# Antibody Fv design against acyl-coenzyme A thioesterase 13

The target is acyl-coenzyme A thioesterase 13 from Bruchini, the seed beetles, or possibly one domain of it.

Target sequence: MTLTVNHLMNTLKNSHKFDRVMKDIVLKVLKEGKCVAEMKVGEEHTNPIGGLHGGCSATLVDNISSYALLSHGKGAVASVSVDMHMTYIKGAKVGDTLKIEGRTMKVEKMLAFLEDEITNIETGHLLFKGSRTFFLSKL

The site spans helical residues, including Leu8, Tyr67 and Leu70, the Gly73–Gly75 loop, the following strand through Ser79, and the C-terminal Ser137–Leu139.

Starting Fv: VH: QVQLVQSGAEVAKPGTSVKLSCKASGYTSTLDIFQWVKQRPGQGLEWIGTIEMLYGLAGYAQKFQGKATLTADKSSKTVYMHLSSLASEDSAVYYCARYILIGGRIMAYWGQGTSVTVSS VL: DIVMTQSHLSMSTSLGDPVSITCKASQDVDDYLAWYQQKPGQSPRRLIYSADKRAIGVPDRFTGSGAGTDFTFTISSVQAEDLAVYYCQQVIRWRMTFGGGTKLEIK

Predicted complex (target, then binder):
């Protein structure tokens, strides 16, 4: 089965809601419990000092891990977030290109566990790590 | 009250296309998905595909790959199914069904069905 | 595809009697299984979800059981309004599948 991403990308590009912070992402992989996206850091993603806002990186983890779980072939059709943990390792600045990768680590009867990493594509440095637990809802 | 209203009956010629709609009312939720189901006269239920409202992600049964395309419009709470290259075997009733998380429960609502007739 | 098999195409029963309808999956679907009722001329209605949980507003004479590959839907005391076709559906993946349906006739 093939999940289609065109509608998602159009929705994000045209959003006037909080998720517009992700309007410039480019999805590279969305299948089998994995999602890989890229995004160039612009002015709208920064904190008052000019670095990538920690809330923006958390939003990227929040959404990319959700897409990853949705693509899982043995997962639930739908899910509800239980928790999210962020580790902030190194900052990013305007002009940097981020690689955001979310992976479904385990799917059990009632819970799914995901991990995320955000790296700088040009330097290879790890910038942020995320982990998530989802409560699975069944149809 | 949650309602799910489908567009009206369609009569189409072979080789053309049709776009069906399914409009929802009531609550919104972080879990809000729509199934489309085909039922030919005197036959059973056949799953076409599923689309989720929040992200617009859709998946399809292999038989309907290239035949059906699902889209969603969050602002109007409407999902659409486009059926292409219509043939006589596409004559059927098409249902949409909404599965939405409300108060800790997955609630299921079915539309009234839309009849599509492909006439030669 | 996960094939869902309902071994009986139809069943005939008397008012007040119990009836059980079976559904077998070609592979393990855990408890990702729903049961639907479709009365003549009507849209389907979900009766059971998660294999054994009754949907809101569904009378307690309707029950579901099973997990994995073998599932049973039971009406403990059949009523006249239970004339319908009953379907199972597995929902474990983005490729959902219905069983072929079992028609219940009331004498």
């Amino acid at each position: 089965m093939t999940l289609t991403v065109n509608h998602l990308m159009n929705t994000l590009k045209n959003s006037h809601k909080f998720d517009r912070v992700m309007k410039d992402i480019v999805l590279k992989v969305l299948k089998e419990g994995k999602c890989v996206a890229e995004m160039k850091v612009g002015e709208e993603h920064t904190n008052p000092i000019g670095g990538l806002h920690g809330g923006c990186s958390a939003t990227l983890v929040d959404n990319i891990s959700s897409y990853a779980l949705l693509s899982h072939g043995k997962g639930a059709v739908a899910s509800v977030s239980v928790d999210m943990h962020m580790t902030y390792i190194k900052g990013a600045k305007v002009g940097d290109t981020l690689k955001i990768e979310g992976r479904t680590m385990k799917v059990e009867k009632m819970l799914a566990f995901l991990e995320d990493e955000i790296t700088n594509i040009e330097t290879g440095h790890l910038l942020f790590k995320g982990s998530r637990t989802f409560f699975l809802s069944k149809l | 009250q949650v309602q799910l209203v489908q567009s009206g009956a369609e009569v189409a010629k072979p080789g053309t296309s049709v776009k069906l709609s399914c409009k929802a009312s009531g609550y919104t939720s972080t879990l809000d998905i729509f199934q489309w189901v085909k039922q030919r006269p005197g036959q059973g239920l056949e799953w076409i595909g599923t689309i989720e409202m929040l992200y617009g992600l859709a998946g399809y049964a292999q038989k309907f790959q290239g035949k059906a395309t699902l889209t969603a419009d969050k602002s109007s709470k409407t999902v659409y199914m486009h059926l292409s290259s219509l043939a006589s075997e596409d004559s059927a009733v098409y249902y949409c069904a909404r599965y939405i998380l409300i108060g800790g429960r997955i609630m299921a609502y079915w539309g009234q069905g839309t009849s599509v007739t492909v006439s030669s | 595809d996960i094939v869902m098999t309902q071994s009986h195409l139809s069943m005939s029963t008397s008012l007040g009697d119990p009836v059980s309808i079976t559904c077998k999956a070609s592979q393990d679907v855990d408890d990702y299984l729903a049961w639907y009722q479709q009365k003549p001329g009507q849209s389907p209605r979900r009766l059971i979800y998660s294999a054994d949980k009754r949907a809101i507003g569904v009378p307690d004479r309707f029950t579901g059981s099973g997990a994995g590959t073998d599932f049973t839907f039971t009406i403990s005391s059949v009523q006249a309004e239970d004339l319908a076709v009953y379907y199972c559906q597995q929902v474990i993946r983005w490729r959902m599948t219905f069983g072929g349906g079992t028609k219940l006739e009331i004498k």

Binder residues are prefixed H: (heavy) or L: (light) and numbered sequentially along each chain; unprefixed residues are the target's. Each trial edits the incumbent, the best design so far. However plausible, all structures and binding effects here are computed, not measured.

## H:p.Thr28Asp/H:p.Leu54Gly/H:p.Met107Gln

The original residues, one in each heavy-chain CDR, make no steady target contact. One would expect this variant to bind more weakly than the incumbent, and it is dropped. It has no reliable modelled pose. Contacts offer no explanation, though the edits may disturb loop shape.

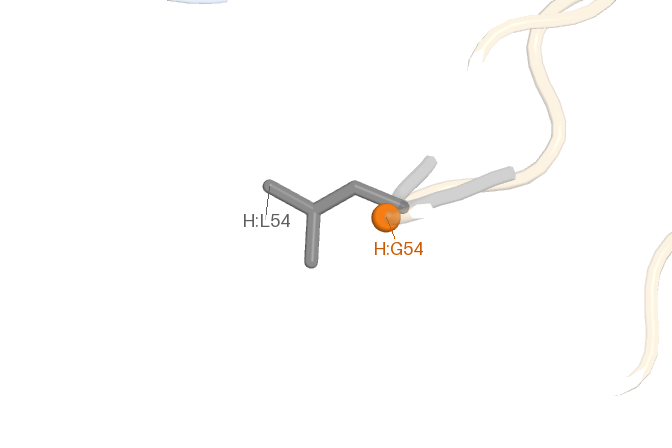
H:p.Leu54Gly, with the old side chain gray and the new orange; target residues, blue in close-ups, are too distant to appear. Here and below, any dashes link polar atoms that lie close in one sampled model; the discussion ignores those that don't recur across predictions.

## H:p.Tyr99Arg/L:p.Val91Ala

H:Tyr99 in CDR-H3 and L:Val91 in CDR-L3 both pack against Leu139. Per the model, the pair probably lowers affinity sharply, so the incumbent stays. The variant cannot be placed with confidence. Adding a charge and shrinking a side chain plausibly spoil the leucine's nonpolar surroundings.

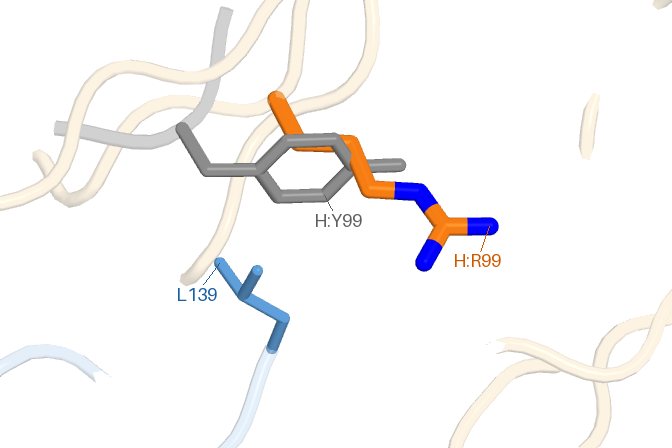
H:p.Tyr99Arg beside Leu139.

## H:p.Leu31Ile/H:p.Tyr55Asn/L:p.Tyr49Phe

H:Leu31 in CDR-H1 rests on Ala78, H:Tyr55 in CDR-H2 lies against Leu8, Tyr67 and Leu70, and framework L:Tyr49 grazes Leu139. The variant shows essentially unchanged predicted binding and is not adopted.

H:Ile31 keeps the Ala78 contact, H:Asn55 only brushes His7, Leu8 and Leu70, and L:Phe49 grazes Lys138 and Leu139. The H:Tyr55 ring seems dispensable here, unless the other edits offset its loss.

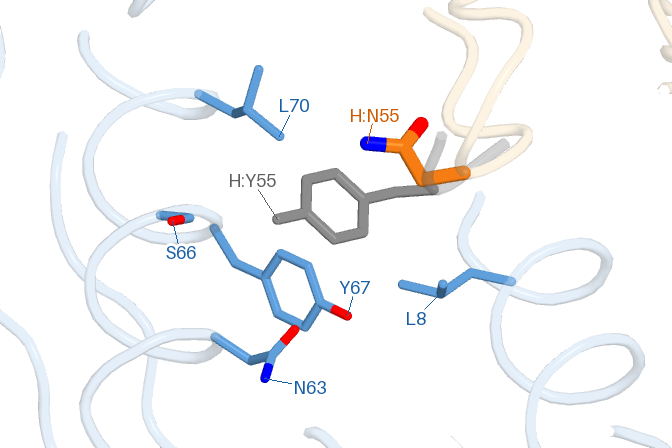
H:p.Tyr55Asn near Leu8, Tyr67 and Leu70.

## H:p.Leu31Tyr/L:p.Asp30Tyr

H:Leu31 packs on Ala78, while L:Asp30 in CDR-L1 has no steady partner. The edits seem to hurt predicted binding badly and are discarded. No dependable pose emerges. Tyrosine may be too bulky against the strand, but losing the light-chain acid could also matter.

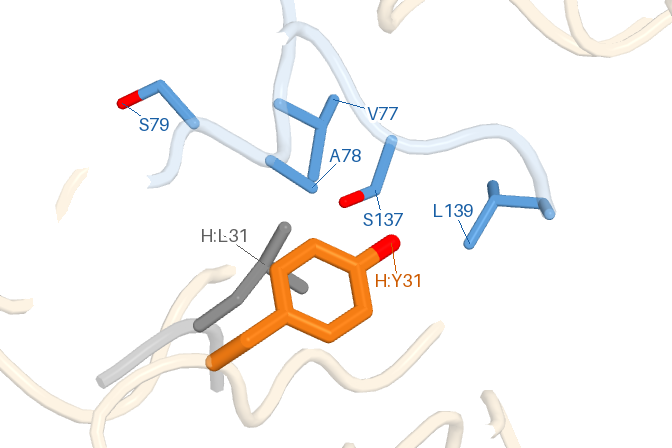
H:p.Leu31Tyr beside Val77, Ala78 and Ser79.

## H:p.Leu57Lys/H:p.Tyr99Phe/H:p.Ile106Leu

H:Leu57 in CDR-H2 nestles among Val5, Leu8, Leu30 and Leu70. In CDR-H3, H:Tyr99 meets Leu139, and H:Ile106 meets Ser137 and Leu139. The variant shows much poorer predicted binding, leaving the incumbent in place.

Its pose is uncertain. Burying lysine in a hydrophobic patch is the likeliest cost, although the conservative edits are not tested separately.

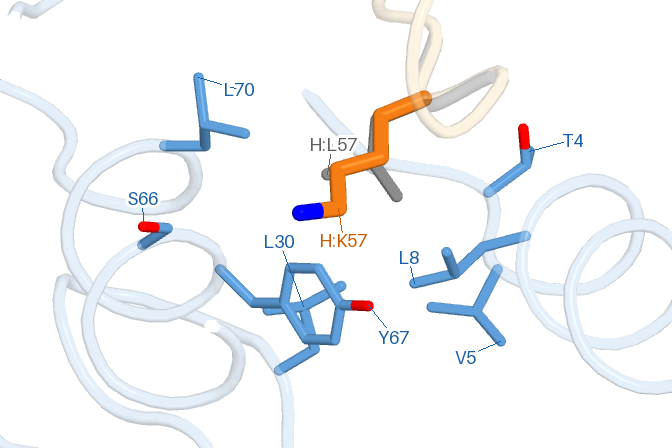
H:p.Leu57Lys, overlaid on the earlier pose, among Val5, Leu8, Leu30 and Leu70.

## L:p.Tyr49Met/L:p.Ile92Asp

L:Tyr49 grazes Leu139, and L:Ile92 in CDR-L3 skims Gly73 and Lys74. Seemingly, the variant's modelled affinity is higher, and it becomes the incumbent.

Both new residues remain marginal, L:Met49 near Lys138 and Leu139, and L:Asp92 near Gly73–Gly75. Elsewhere, H:Thr30 gains a hydrogen bond to the Ser79 backbone, H:Leu31 reaches Ser79 and H:Tyr60 meets Thr4, while H:Tyr55 leaves Leu8. The edited residues' own contacts do not explain the gain; the Fv may settle differently.

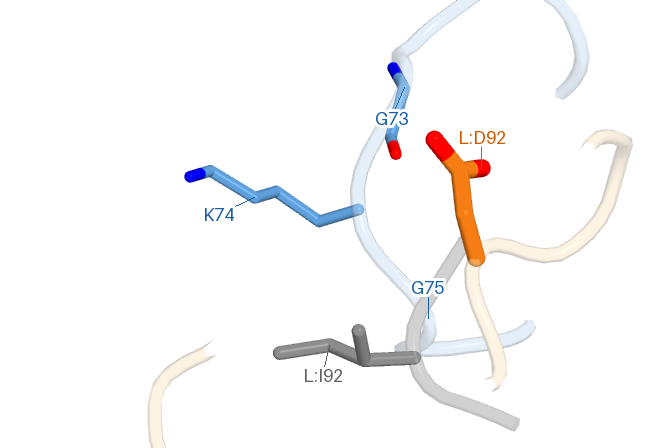
L:p.Ile92Asp beside Gly73, Lys74 and Gly75.

## L:p.Asp31Tyr

L:Asp31 in CDR-L1 forms a salt bridge with Lys138. One would expect this variant to bind more weakly, and the aspartate is kept. L:Tyr31 finds no steady partner, and H:Leu31 loses Ser79. The lost charge pairing is the probable cause.

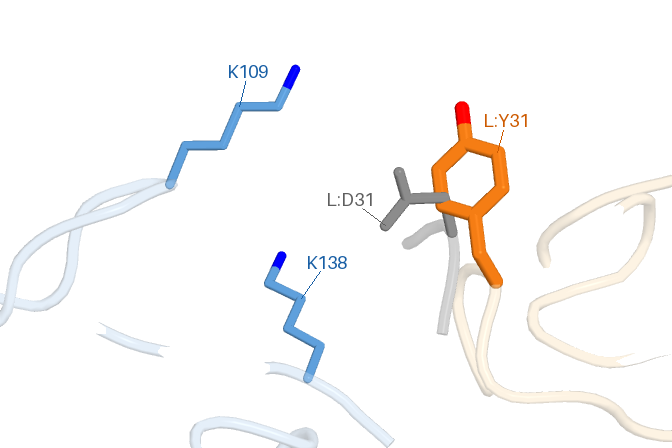
L:p.Asp31Tyr with Lys109 and Lys138.

## H:p.Leu31Val

In the incumbent, H:Leu31 lies against Val77 and Ser79. Per the model, the edit probably boosts affinity, and it is carried forward.

H:Val31 packs on Ala78 and Ser79, and L:Trp94 gains Val77, although the hydrogen bond from H:Thr30 to Ser79 disappears. A compact side chain may fit this strand better, consistent with the earlier isoleucine variant holding level and the tyrosine variant falling.

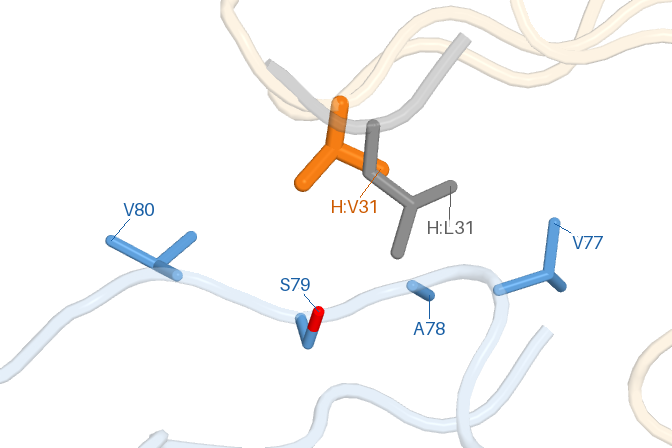
H:p.Leu31Val along Val77, Ala78, Ser79 and Val80.

## H:p.Ile51Arg/H:p.Leu57Phe/L:p.Tyr32Arg

H:Ile51 in CDR-H2 brushes His7, H:Leu57 contacts Leu3, Val5, Leu8 and Leu70, and L:Tyr32 in CDR-L1 packs on Lys138. The variant shows reduced predicted binding and is set aside.

H:Arg51 hydrogen-bonds to His7, and H:Phe57 trades Val5 and Leu8 for Leu30 and Tyr67. L:Arg32 bonds to the Lys109 backbone but sits near the like-charged Lys74. H:Ala58 and H:Tyr60 lose Thr4, and H:Ala72 loses His7. Charge repulsion and a displaced CDR-H2 may outweigh the new bonds.

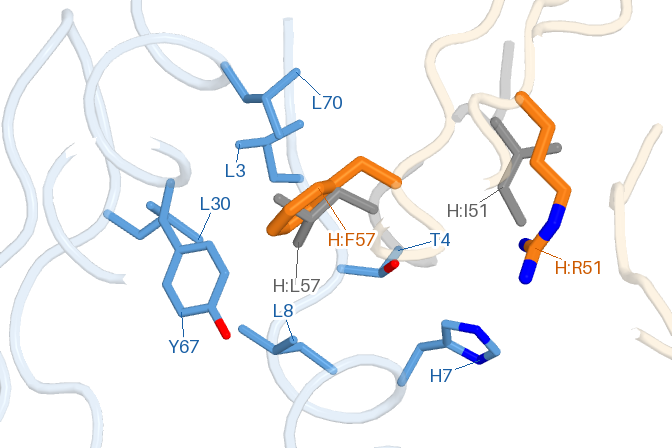
H:p.Leu57Phe and H:p.Ile51Arg near Leu3, His7, Leu30, Tyr67 and Leu70.

## H:p.Tyr55Asn/H:p.Leu57His/H:p.Gly59Met

Within CDR-H2, H:Tyr55 now hydrogen-bonds to Ser66 and packs on Ser66, Tyr67 and Leu70. H:Leu57 occupies its hydrophobic patch, and H:Gly59 skims Met1 and Leu3. These edits seem to hurt predicted binding severely, so none is kept.

No convincing pose is found. Since H:Asn55 is tolerated in an earlier background, suspicion falls more on the polar histidine or on added bulk at H:59.

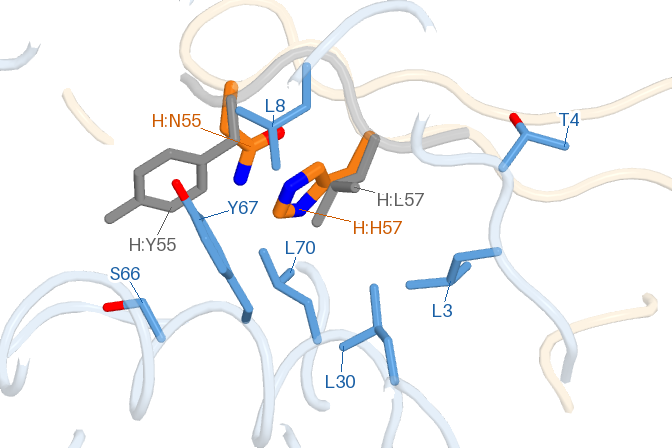
H:p.Leu57His and H:p.Tyr55Asn, overlaid on the earlier pose, near Leu8, Ser66, Tyr67 and Leu70.

## L:p.Asp92Tyr/L:p.Arg93Ile/L:p.Arg95Ser

In CDR-L3, L:Asp92 and L:Arg93 only graze Gly73, and L:Arg95 rests on Met1. The variant shows better predicted binding and takes over as incumbent.

L:Tyr92 packs on Gly73 and Lys74 and hydrogen-bonds to Lys74. L:Ile93 makes backbone-to-backbone hydrogen bonds with Gly73 and Lys74 and packs on Gly73, Val77 and Leu139. L:Ser95 has no steady contact. H:Thr30 regains Ser79, H:Val31 shifts from Ala78 to Val77, and H:Leu57 reaches Leu30, while H:Thr71 loses His7 and L:Trp94 loses Val77. The gain probably reflects closer loop pairing, perhaps helped by less positive charge near the target's lysines; no edit is isolated.

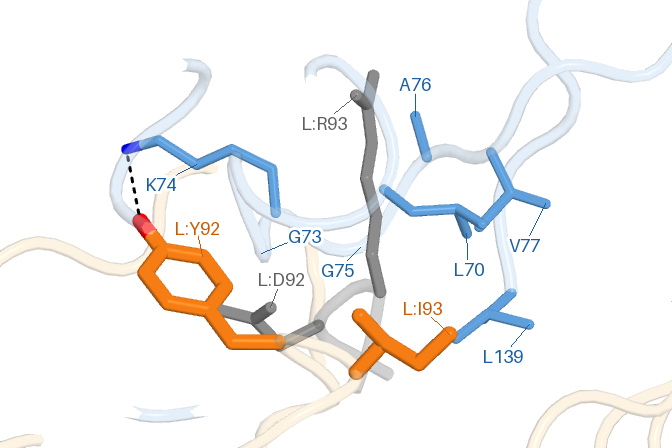
L:p.Arg93Ile and L:p.Asp92Tyr against Gly73, Lys74, Val77 and Leu139.

## H:p.Tyr55Met/L:p.Tyr92Thr

H:Tyr55 contacts Ser66, Tyr67 and Leu70, and L:Tyr92 holds Gly73 and Lys74. Seemingly, the variant's modelled affinity is far lower, so both tyrosines stay.

H:Met55 packs on Leu8, Tyr67 and Leu70 without the Ser66 hydrogen bond. L:Thr92 merely skims Gly73–Gly75, and H:Ile33 loses Val77. Given the earlier tolerance at H:55, the weakened hold on Lys74 may matter more, though either edit could contribute.

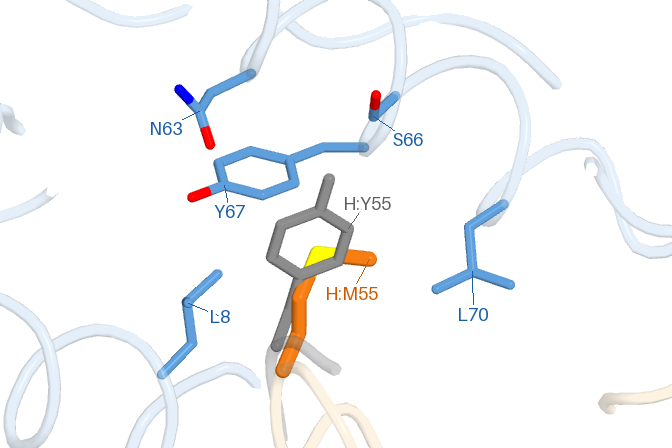
H:p.Tyr55Met near Leu8, Ser66, Tyr67 and Leu70.

## L:p.Tyr32Glu/L:p.Tyr92Phe

L:Tyr32 now spans Lys74, Gly75, Ala76 and Lys138, and L:Tyr92 packs on Gly73 and Lys74, hydrogen-bonding to the latter. One would expect this variant to bind more weakly, and the incumbent stands.

L:Glu32 forms a salt bridge with Lys74 and still touches Lys138, while L:Phe92 keeps only its packing on Lys74. H:Leu101 loses Ser79, H:Ile106 loses Lys138 and L:Met49 loses Leu139. An added charge pair apparently cannot replace the ring's broad contact and the lost hydrogen bond.

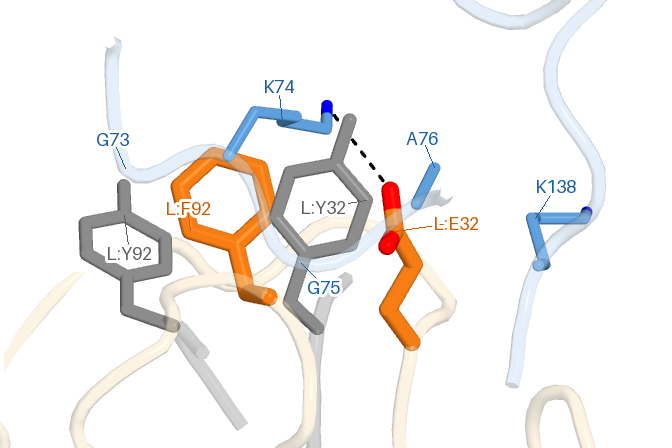
L:p.Tyr32Glu and L:p.Tyr92Phe beside Gly73–Ala76 and Lys138.

## L:p.Asp31Ser

L:Asp31 still pairs with Lys138. Per the model, the edit probably lowers affinity greatly, and it is not kept.

L:Ser31 hydrogen-bonds to Lys138, and L:Tyr92 and L:Trp94 gain backbone bonds to Gly75 and Gly73, respectively. However, H:Ile33 loses Val77, H:Ile106 loses Lys138 and L:Tyr32 loses Lys74. Together with the tyrosine substitution here, this suggests that the negative charge itself matters.

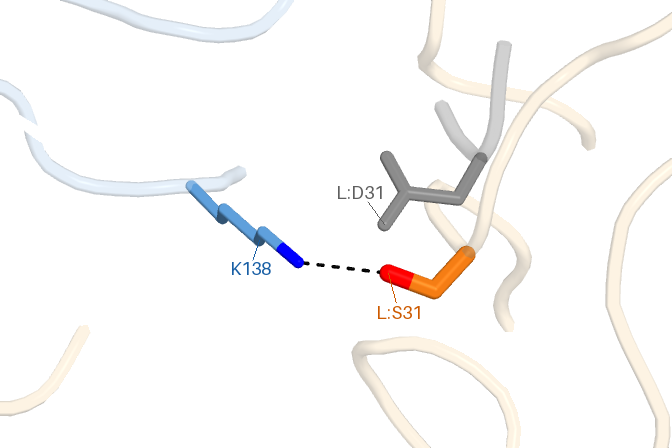
L:p.Asp31Ser beside Lys138.

## Resulting design

The best design is the incumbent carrying H:p.Leu31Val/L:p.Tyr49Met/L:p.Ile92Tyr/L:p.Arg93Ile/L:p.Arg95Ser. It is predicted to bind far better than the starting Fv, with a confidently modelled interface.

Final sequence: VH: QVQLVQSGAEVAKPGTSVKLSCKASGYTSTVDIFQWVKQRPGQGLEWIGTIEMLYGLAGYAQKFQGKATLTADKSSKTVYMHLSSLASEDSAVYYCARYILIGGRIMAYWGQGTSVTVSS VL: DIVMTQSHLSMSTSLGDPVSITCKASQDVDDYLAWYQQKPGQSPRRLIMSADKRAIGVPDRFTGSGAGTDFTFTISSVQAEDLAVYYCQQVYIWSMTFGGGTKLEIK

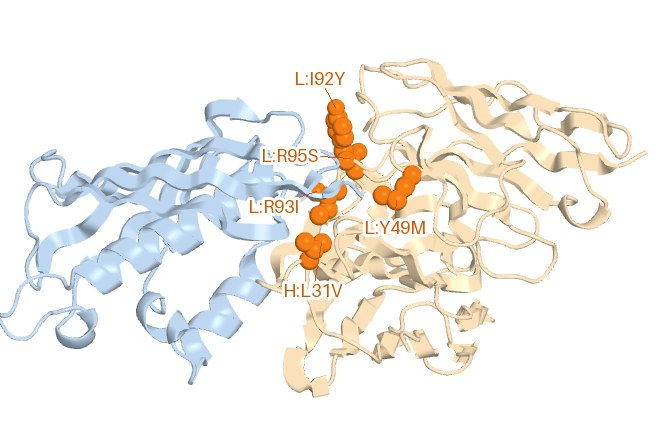
The whole complex, with the target pale blue, the binder pale orange and side chains that differ from the start as orange spheres.

## What the target wants

The predictions favor an acid at L:31 facing Lys138 and compact valine at H:31 against the Val77–Ser79 strand, the preferences best supported by single edits.

Combined edits suggest the rest. The Gly73–Ala76 stretch suits tyrosines at L:32 and L:92, with L:Ile93 pairing backbones and reaching Val77 and Leu139. Leu139 favors the largely nonpolar surround of H:Tyr99, H:Ile106, L:Met49 and L:Val91. The Val5, Leu8, Leu30 and Leu70 patch suits leucine at H:57, with H:Tyr55 alongside at Ser66, though that ring is less clearly required.

The predictions argue against neutralizing L:31, adding bulk at H:31, charging L:32, and placing charged or polar side chains against either hydrophobic area. Residues without target contacts also warrant caution, since editing them can still lower predicted binding.